# Side-chain replacements in a minibinder against a Legionellaceae transcriptional regulator

A helical surface that mixes aliphatic and aromatic side chains with glutamate, arginine and glutamine poses a twofold problem: a binder must cover the nonpolar groups while leaving the polar ones a partner or access to water. The global DNA-binding transcriptional dual regulator from Legionellaceae presented such a site to a 64-residue minibinder. All structures and binding outcomes here were computed, not measured.

Target sequence: MNEKQVECPPLSEATSELIQRYLRDYGNGVIDLHRMVLEQIEPALIETVMVRCQYNQSRAAQLLGLSRGTLRGLLKKYFEEKYCSKRYKKE

Starting binder: SLEAKELFLDFLQTLYRRHANKVKRYKKEGNPKHKGMILFLEILMDIVKRMIKAQKAIVEIAKQ

In silico complex, binder last:
């Protein structure tokens, strides 16, 4: 039996809307758009998974489909020493 | 699954929280070079807010 059909826009459509609205207001002079978008989304993805995995990097890497080395690189990039710090574990 | 639906809601809420905090910080700093990023983030937050509302309803239905 179908659950009531409540639709959340797919992330791809949400991303397209974001980009269309941004370019409309900011114009064609935007550079580094790919990196700009990834840098606003990847930290939230990684943080959400790290919290779910109780900050276990090996489990988080498995859930994300990343090597541990790649995950450590992203943690340094976006959070620097914060995931090596007990402060995030408490927060 | 319900777990997947809840995980996506957590992701959207984390996304909104992080960007709201960043916008607040940039506005307090007043650096004009952040103007484009503030616009980008505010558009993103508007879209994510609508997604959170929809995803909360999806999670509630899945629990019933």
């Amino acid at each position: 039996m179908n659950e009531k059909q409540v639709e959340c826009p797919p992330l791809s459509e949400a991303t397209s809307e974001l980009i269309q609205r941004y370019l409309r207001d900011y114009g064609n002079g935007v550079i580094d758009l790919h990196r700009m978008v990834l840098e606003q989304i990847e930290p939230a993805l990684i943080e959400t998974v790290m919290v779910r995995c109780q900050y276990n990097q090996s489990r988080a890497a498995q859930l994300l489909g990343l090597s541990r080395g790649t995950l450590r690189g992203l943690l340094k990039k976006y959070f620097e020493e914060k995931y090596c710090s007990k402060r995030y574990k408490k927060e | 699954s319900l777990e997947a639906k809840e995980l996506f809601l957590d992701f959207l809420q984390t996304l909104y929280r992080r960007h709201a905090n960043k916008v607040k910080r940039y506005k307090k700093e007043g650096n004009p070079k952040h103007k484009g990023m503030i616009l980008f983030l505010e558009i993103l937050m508007d879209i994510v807010k609508r997604m959170i509302k929809a995803q909360k309803a999806i999670v509630e239905i899945a629990k019933q």

Each round altered the best design so far, called the reference, and was compared with it.

## Round 1: H19A

Predicted binding placed H19A far above the starting design. In binder helix 1, H19 had rested against target Q40 and hydrogen-bonded to its backbone, whereas alanine made no lasting contact. Binder L15 now reached target Q40 and I41, and binder L44 met Q40 as binder F40 left it. Removing the imidazole probably let the leucines settle closer, outweighing the lost hydrogen bond. This variant became the reference.

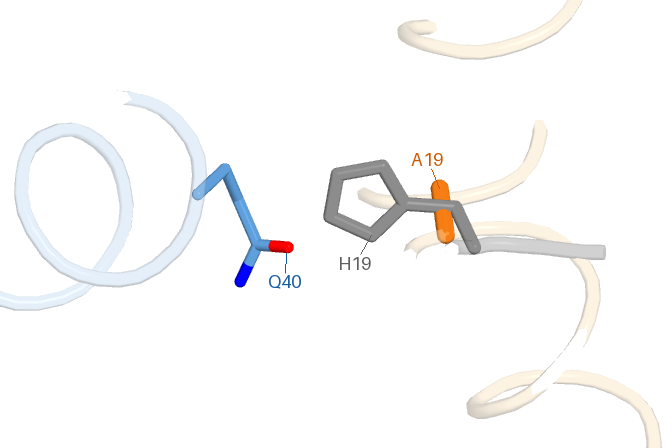
H19A beside target Q40, with the old side chain gray, the new one orange and the target residue blue. Dashes in these pictures mark polar contacts in a single prediction; the text follows the consensus of the predictions, so the two can differ.

## Round 2: F40D and I47K

Together, F40D and I47K greatly weakened predicted binding. In binder helix 2, F40 had covered target L18, Y22, M36 and V37, and I47 had met target A14, E17 and L18. The variant could not be placed reliably, so its contacts were unknown. Burying charges against these largely nonpolar patches was a likely cost, although neither replacement was isolated. Both were discarded.

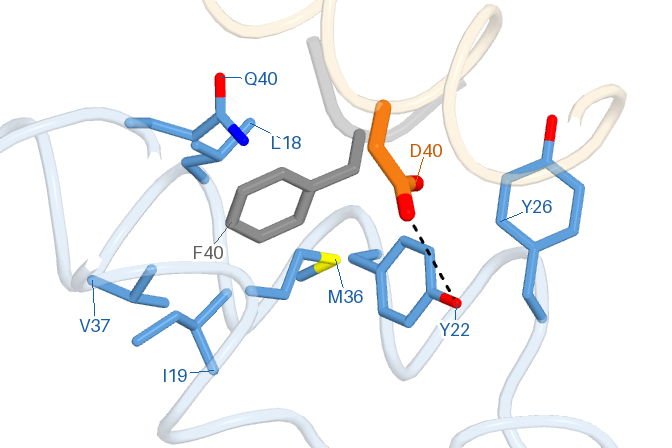
F40D among target residues including L18, Y22, M36 and V37.

## Round 3: L12M and R25L

The variant with L12M and R25L was predicted to bind about as well as the reference. Methionine turned a glancing contact with target C8 into a fuller one, apparently to little effect, and binder position 25 had no persistent partner as either residue. Neither replacement was kept.

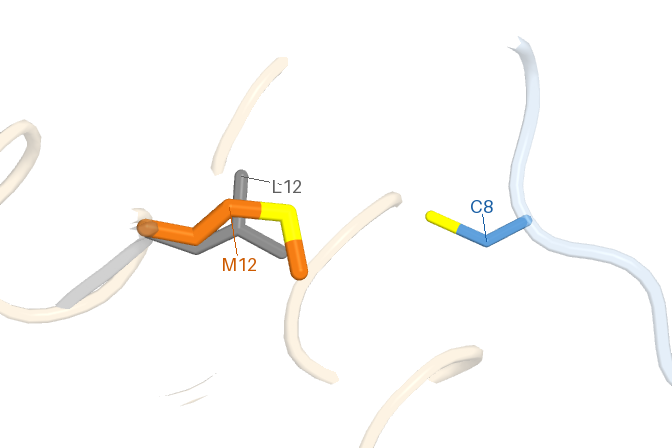
L12M beside target C8.

## Round 4: R25H and I47N

Introducing R25H and I47N decreased the binder's predicted affinity. Binder position 25 again stayed out of steady contact, making I47N the likelier cause. Asparagine hydrogen-bonded to the backbone of target A14 but gave up isoleucine's packing against A14, E17 and L18. Neither that bond nor a new contact between binder M51 and target L11 seemed to repay the lost nonpolar coverage. The reference stood.

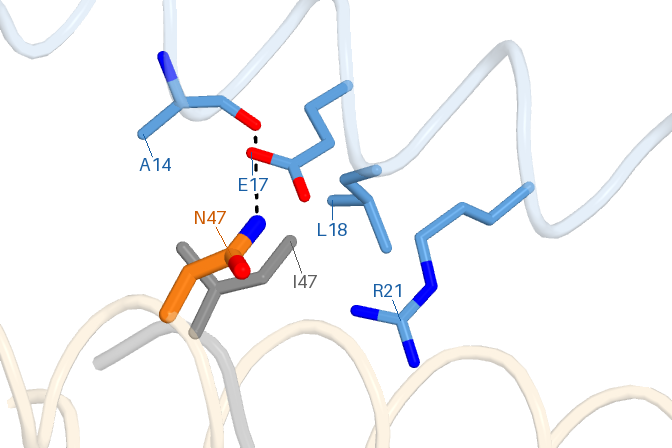
I47N with target A14, E17, L18 and R21.

## Round 5: F8Y and I47V

In the calculations, F8Y with I47V appeared neutral. Binder F8 had leaned on target L11, whereas tyrosine only grazed C8 and L11. Valine held target A14 and E17 but lost L18, and binder M51 gained target L11. A smaller β-branched hydrocarbon thus seemed tolerable at binder position 47, unless the two replacements offset each other. Neither was adopted.

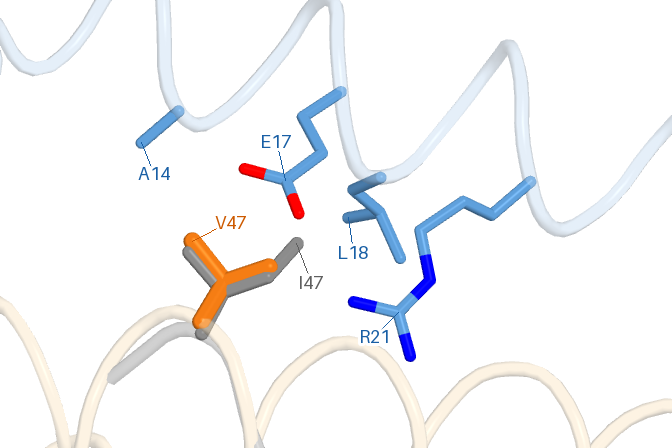
I47V with target A14, E17, L18 and R21.

## Round 6: I47M

Compared with the reference, I47M produced looser modelled binding. Methionine retained target A14, E17 and L18, and the backbone of binder G36 gained a hydrogen bond to target Y22, so the contacts did not explain the decline. Possibly a flexible chain cost more to immobilize here than β-branched isoleucine or valine. Isoleucine stayed.

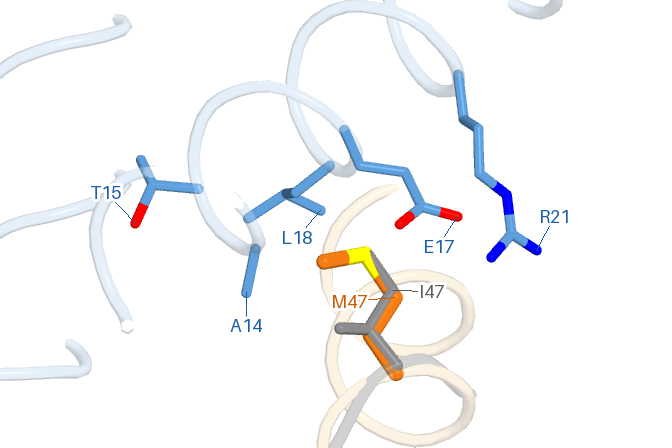
I47M with target A14, T15, E17, L18 and R21.

## Round 7: F11M

The prediction for F11M fell below the reference. From binder helix 1, the ring of F11 had spanned target L11, I41, A44, L45 and T48, whereas methionine reached only A44 and T48. Hydrophobicity alone seemed insufficient, since the narrower chain missed the leucines and isoleucine of this patch. Phenylalanine was retained.

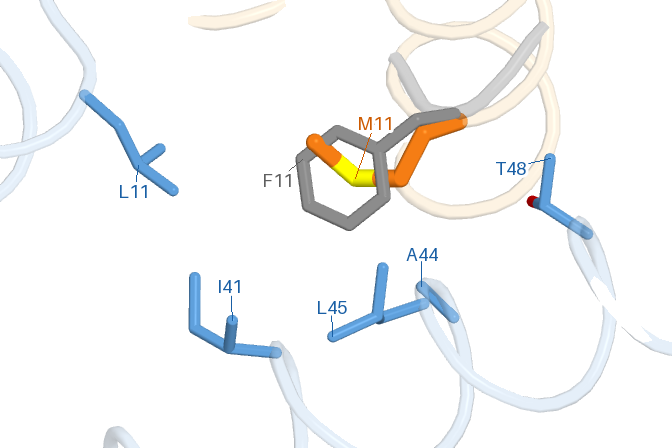
F11M with target L11, I41, A44, L45 and T48.

## Round 8: L7F

L7F left predicted binding essentially as it was. Leucine in binder helix 1 had lain against target R52, and phenylalanine extended that contact to T48 and V49. The wider footprint brought no evident advantage and was not carried forward.

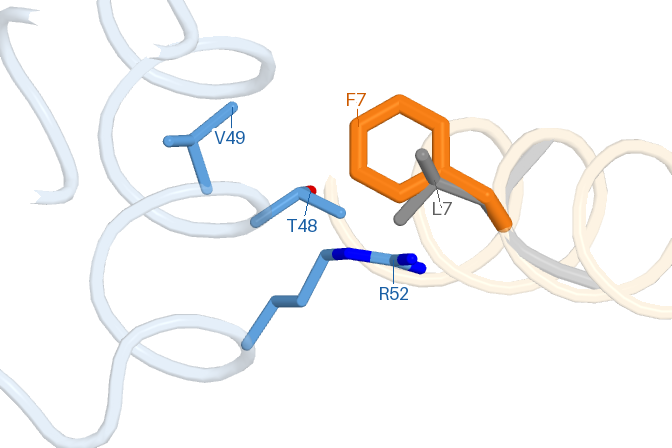
L7F with target T48, V49 and R52.

## Round 9: L7R and R17M

The variant with L7R and R17M was expected to bind far worse. Binder R7 left target R52, perhaps through charge repulsion, and only brushed T48, while M17 forfeited the salt bridge to target E47. The losses spread along helix 1: binder F11 lost target I41 and T48, and binder T14 lost target E47. A new hydrogen bond from the binder's G36 backbone to target Y22 evidently did not compensate. The replacements could not be judged separately, and both were dropped.

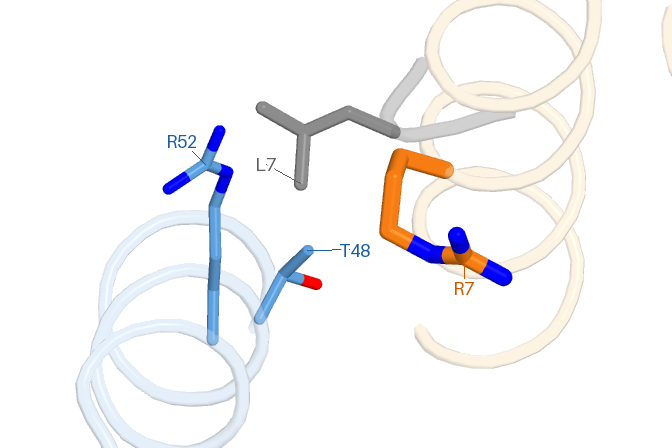
L7R with target T48 and R52.

## Round 10: T14I and L39P

Within the binder, T14I and L39P increased computed affinity. Isoleucine in helix 1 kept threonine's contacts with target A44 and E47 and exchanged its hydrogen bond to T48 for packing, plausibly suiting the methyl group of that target threonine. In helix 2, L39 had touched target Y22, D25 and Y26, whereas proline retained only Y26. Added nonpolar burial or a more rigid backbone could have helped, but neither replacement was tested alone. Both entered the new reference, alongside H19A.

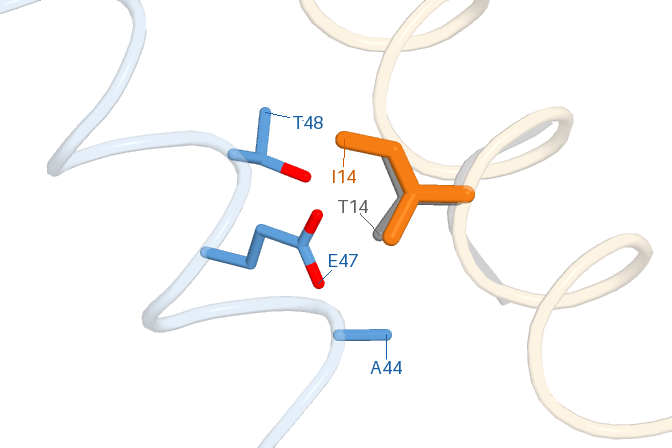
T14I with target A44, E47 and T48.

## Round 11: M37F and R50K

As modelled, M37F with R50K appeared to make little difference. In binder helix 2, phenylalanine met target M36 just as methionine had. Lysine lost arginine's salt bridge to target E17 and remained near the like-charged target R21. That bridge may have been worth little, or the ring may have masked its loss. The reference was unchanged.

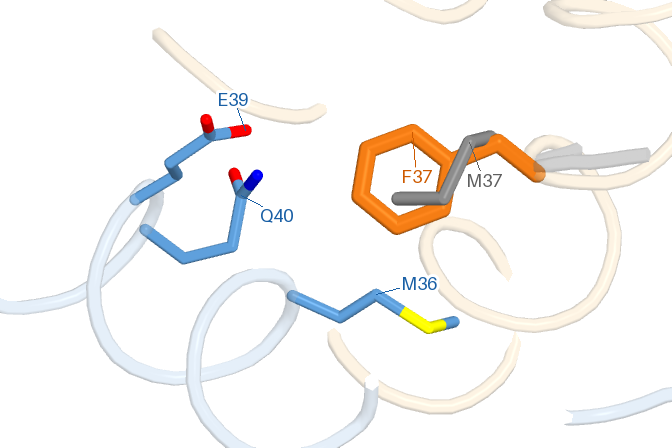
M37F with target M36, E39 and Q40.

## Round 12: L7F

Made in the updated reference, L7F produced roughly equivalent predicted binding. Binder L7 now touched target T48 as well as R52, so the ring added only V49. As in round 8, the extra bulk seemed to be accommodated without benefit, and leucine remained.

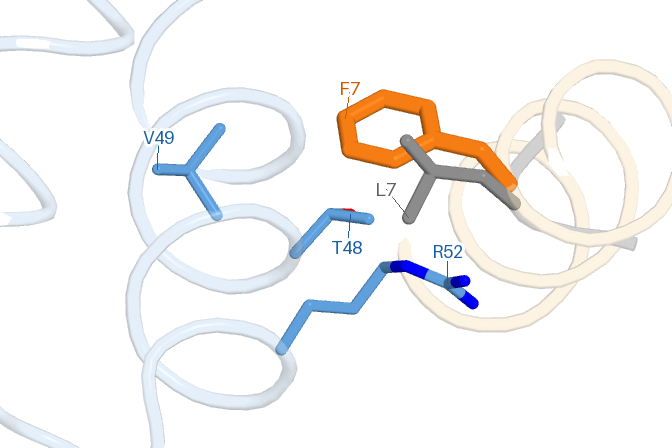
L7F beside target T48, V49 and R52.

## Round 13: I58W

Computed binding put I58W about level with the reference. Near the end of binder helix 2, tryptophan traded contacts with target loop residues E7 and C8 for one with V6, while binder F11 lost target L11. This periphery appeared tolerant of a different shape. The replacement was not kept.

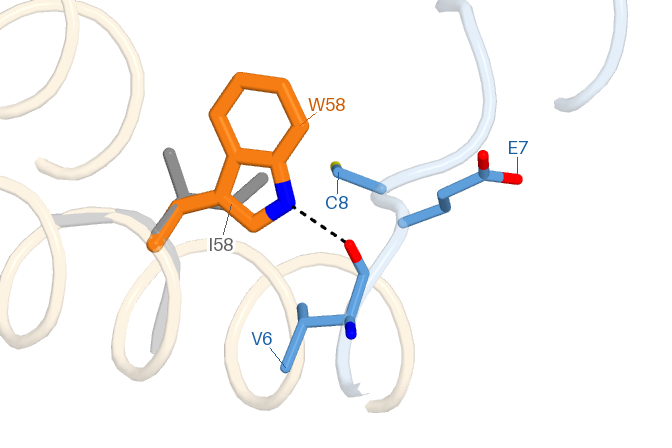
I58W with target V6, E7 and C8.

## Round 14: A57L

A57L neither strengthened nor weakened predicted binding appreciably. Alanine in binder helix 2 had no stable partner in the reference, and leucine reached target V6. A contact so near the target's N terminus may have been too exposed or mobile to matter. Alanine stayed.

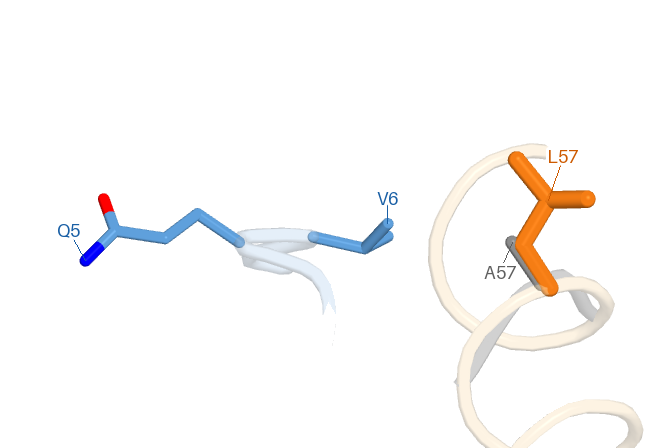
A57L with target Q5 and V6.

## Round 15: Q13K

The Q13K variant was predicted to bind about as well as the reference. Neither side chain at this position in binder helix 1 engaged the target steadily, so the added charge presumably found no partner. It was not adopted.

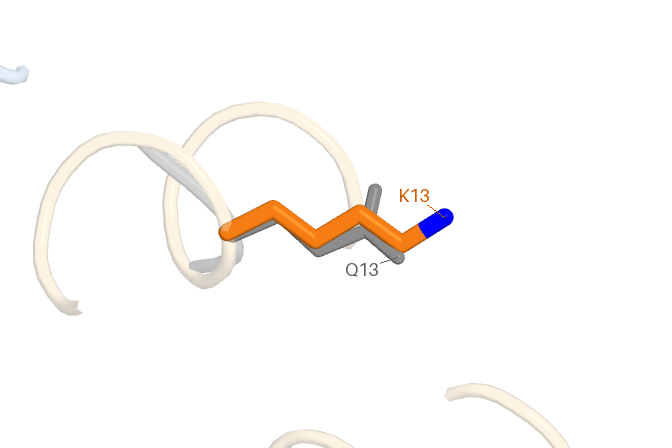
Q13K, with no target residue near enough to be drawn.

## Round 16: L15E and I43L

Combining L15E and I43L sharply decreased the binder's predicted affinity. Glutamate in helix 1 lost target Q40 but stayed against I41 and A44, whose side chains cannot hydrogen-bond to a carboxylate. Leucine in helix 2 kept target R21 and Y22 but lost L18, and binder F40 regained target Q40. Stripping water from the glutamate was plausibly the larger penalty, although I43L may have contributed. Both were discarded.

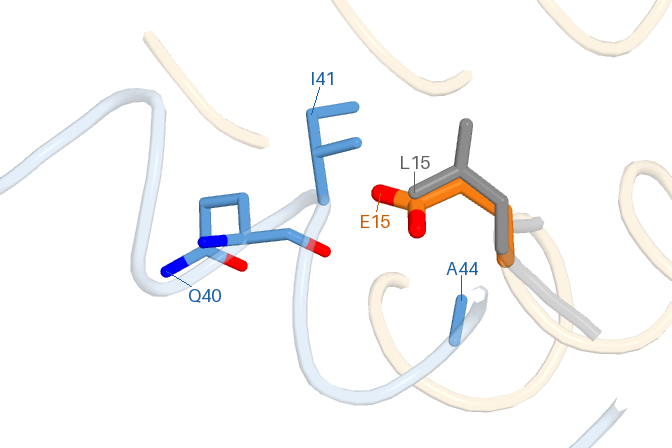
L15E with target Q40, I41 and A44.

## Round 17: F11Q and R17H

In the prediction, F11Q with R17H appeared to compromise binding severely. Glutamine merely skimmed target A44 and T48, abandoning the nonpolar patch under the former ring, and the shorter, mostly neutral histidine lost the salt bridge to target E47. Binder L7 also lost target R52, and binder I14 lost target E47 and T48, although binder F40 gained target Q40. Helix 1 seemed to have loosened broadly, and either replacement could have contributed. Neither was retained.

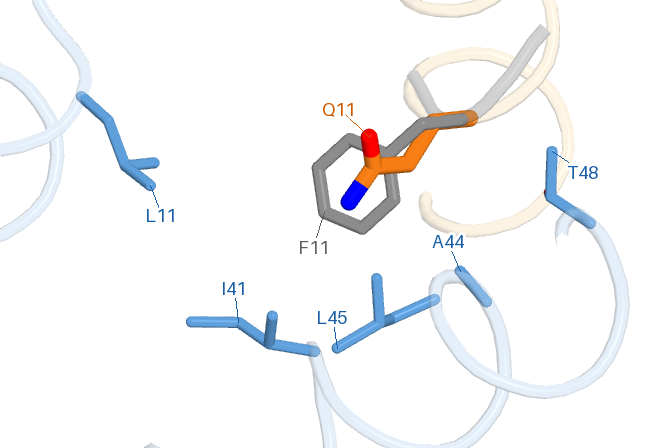
F11Q with target L11, I41, A44, L45 and T48.

## Round 18: D46S

Relative to the reference, D46S gave about equivalent modelled binding. Aspartate in binder helix 2 had formed a salt bridge with target R21, which serine scarcely reached. Water competes well for exposed charges, which may explain why the loss mattered so little. The reference kept aspartate.

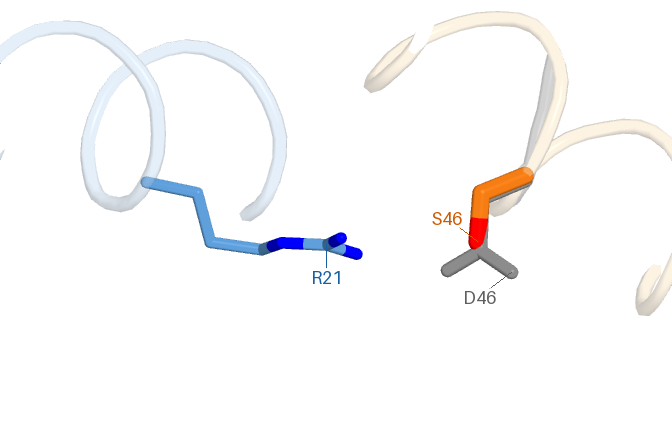
D46S beside target R21.

## The design with T14I, H19A and L39P

The best design overall came from round 10. It was predicted to bind far better than the start, and its interface was modelled with confidence.

Final binder: SLEAKELFLDFLQILYRRAANKVKRYKKEGNPKHKGMIPFLEILMDIVKRMIKAQKAIVEIAKQ

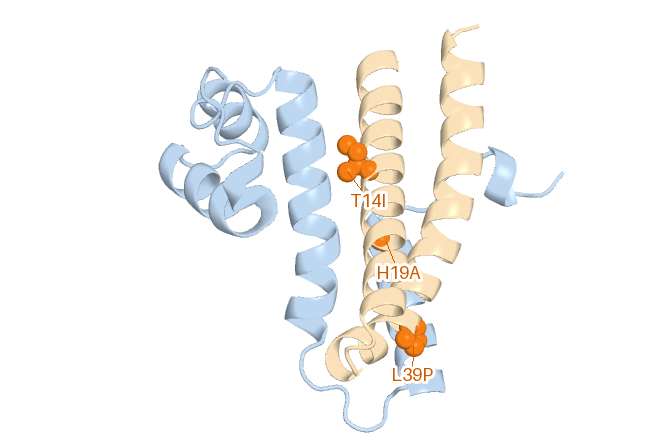
The final complex, with the target pale blue, the binder pale orange and the side chains changed by T14I, H19A and L39P as orange spheres.

The predictions favored a nonpolar core shared between the binder's helices. On helix 1, they preferred the broad ring of F11, over target L11, I41 and L45, to methionine, and alanine to histidine at position 19, near target Q40. Binder I14 and P39 were favored as a pair. On helix 2, position 47 appeared to suit a β-branched hydrocarbon facing target A14 and L18. Variants placing charges at binder positions 7, 15, 40 or 47 fared far worse, which argued for keeping these hydrophobic, although each carried a second replacement.

Among the salt bridges, that from binder R17 to target E47 looked most worth preserving, again on paired evidence only, while those from binder D46 and R50 seemed more dispensable. Extra bulk at binder positions 7, 57 and 58 brought no predicted gain. Overall, the predictions favored close-fitting hydrophobic side chains in the core, little bulk beside target Q40, and charges kept away from the nonpolar patches.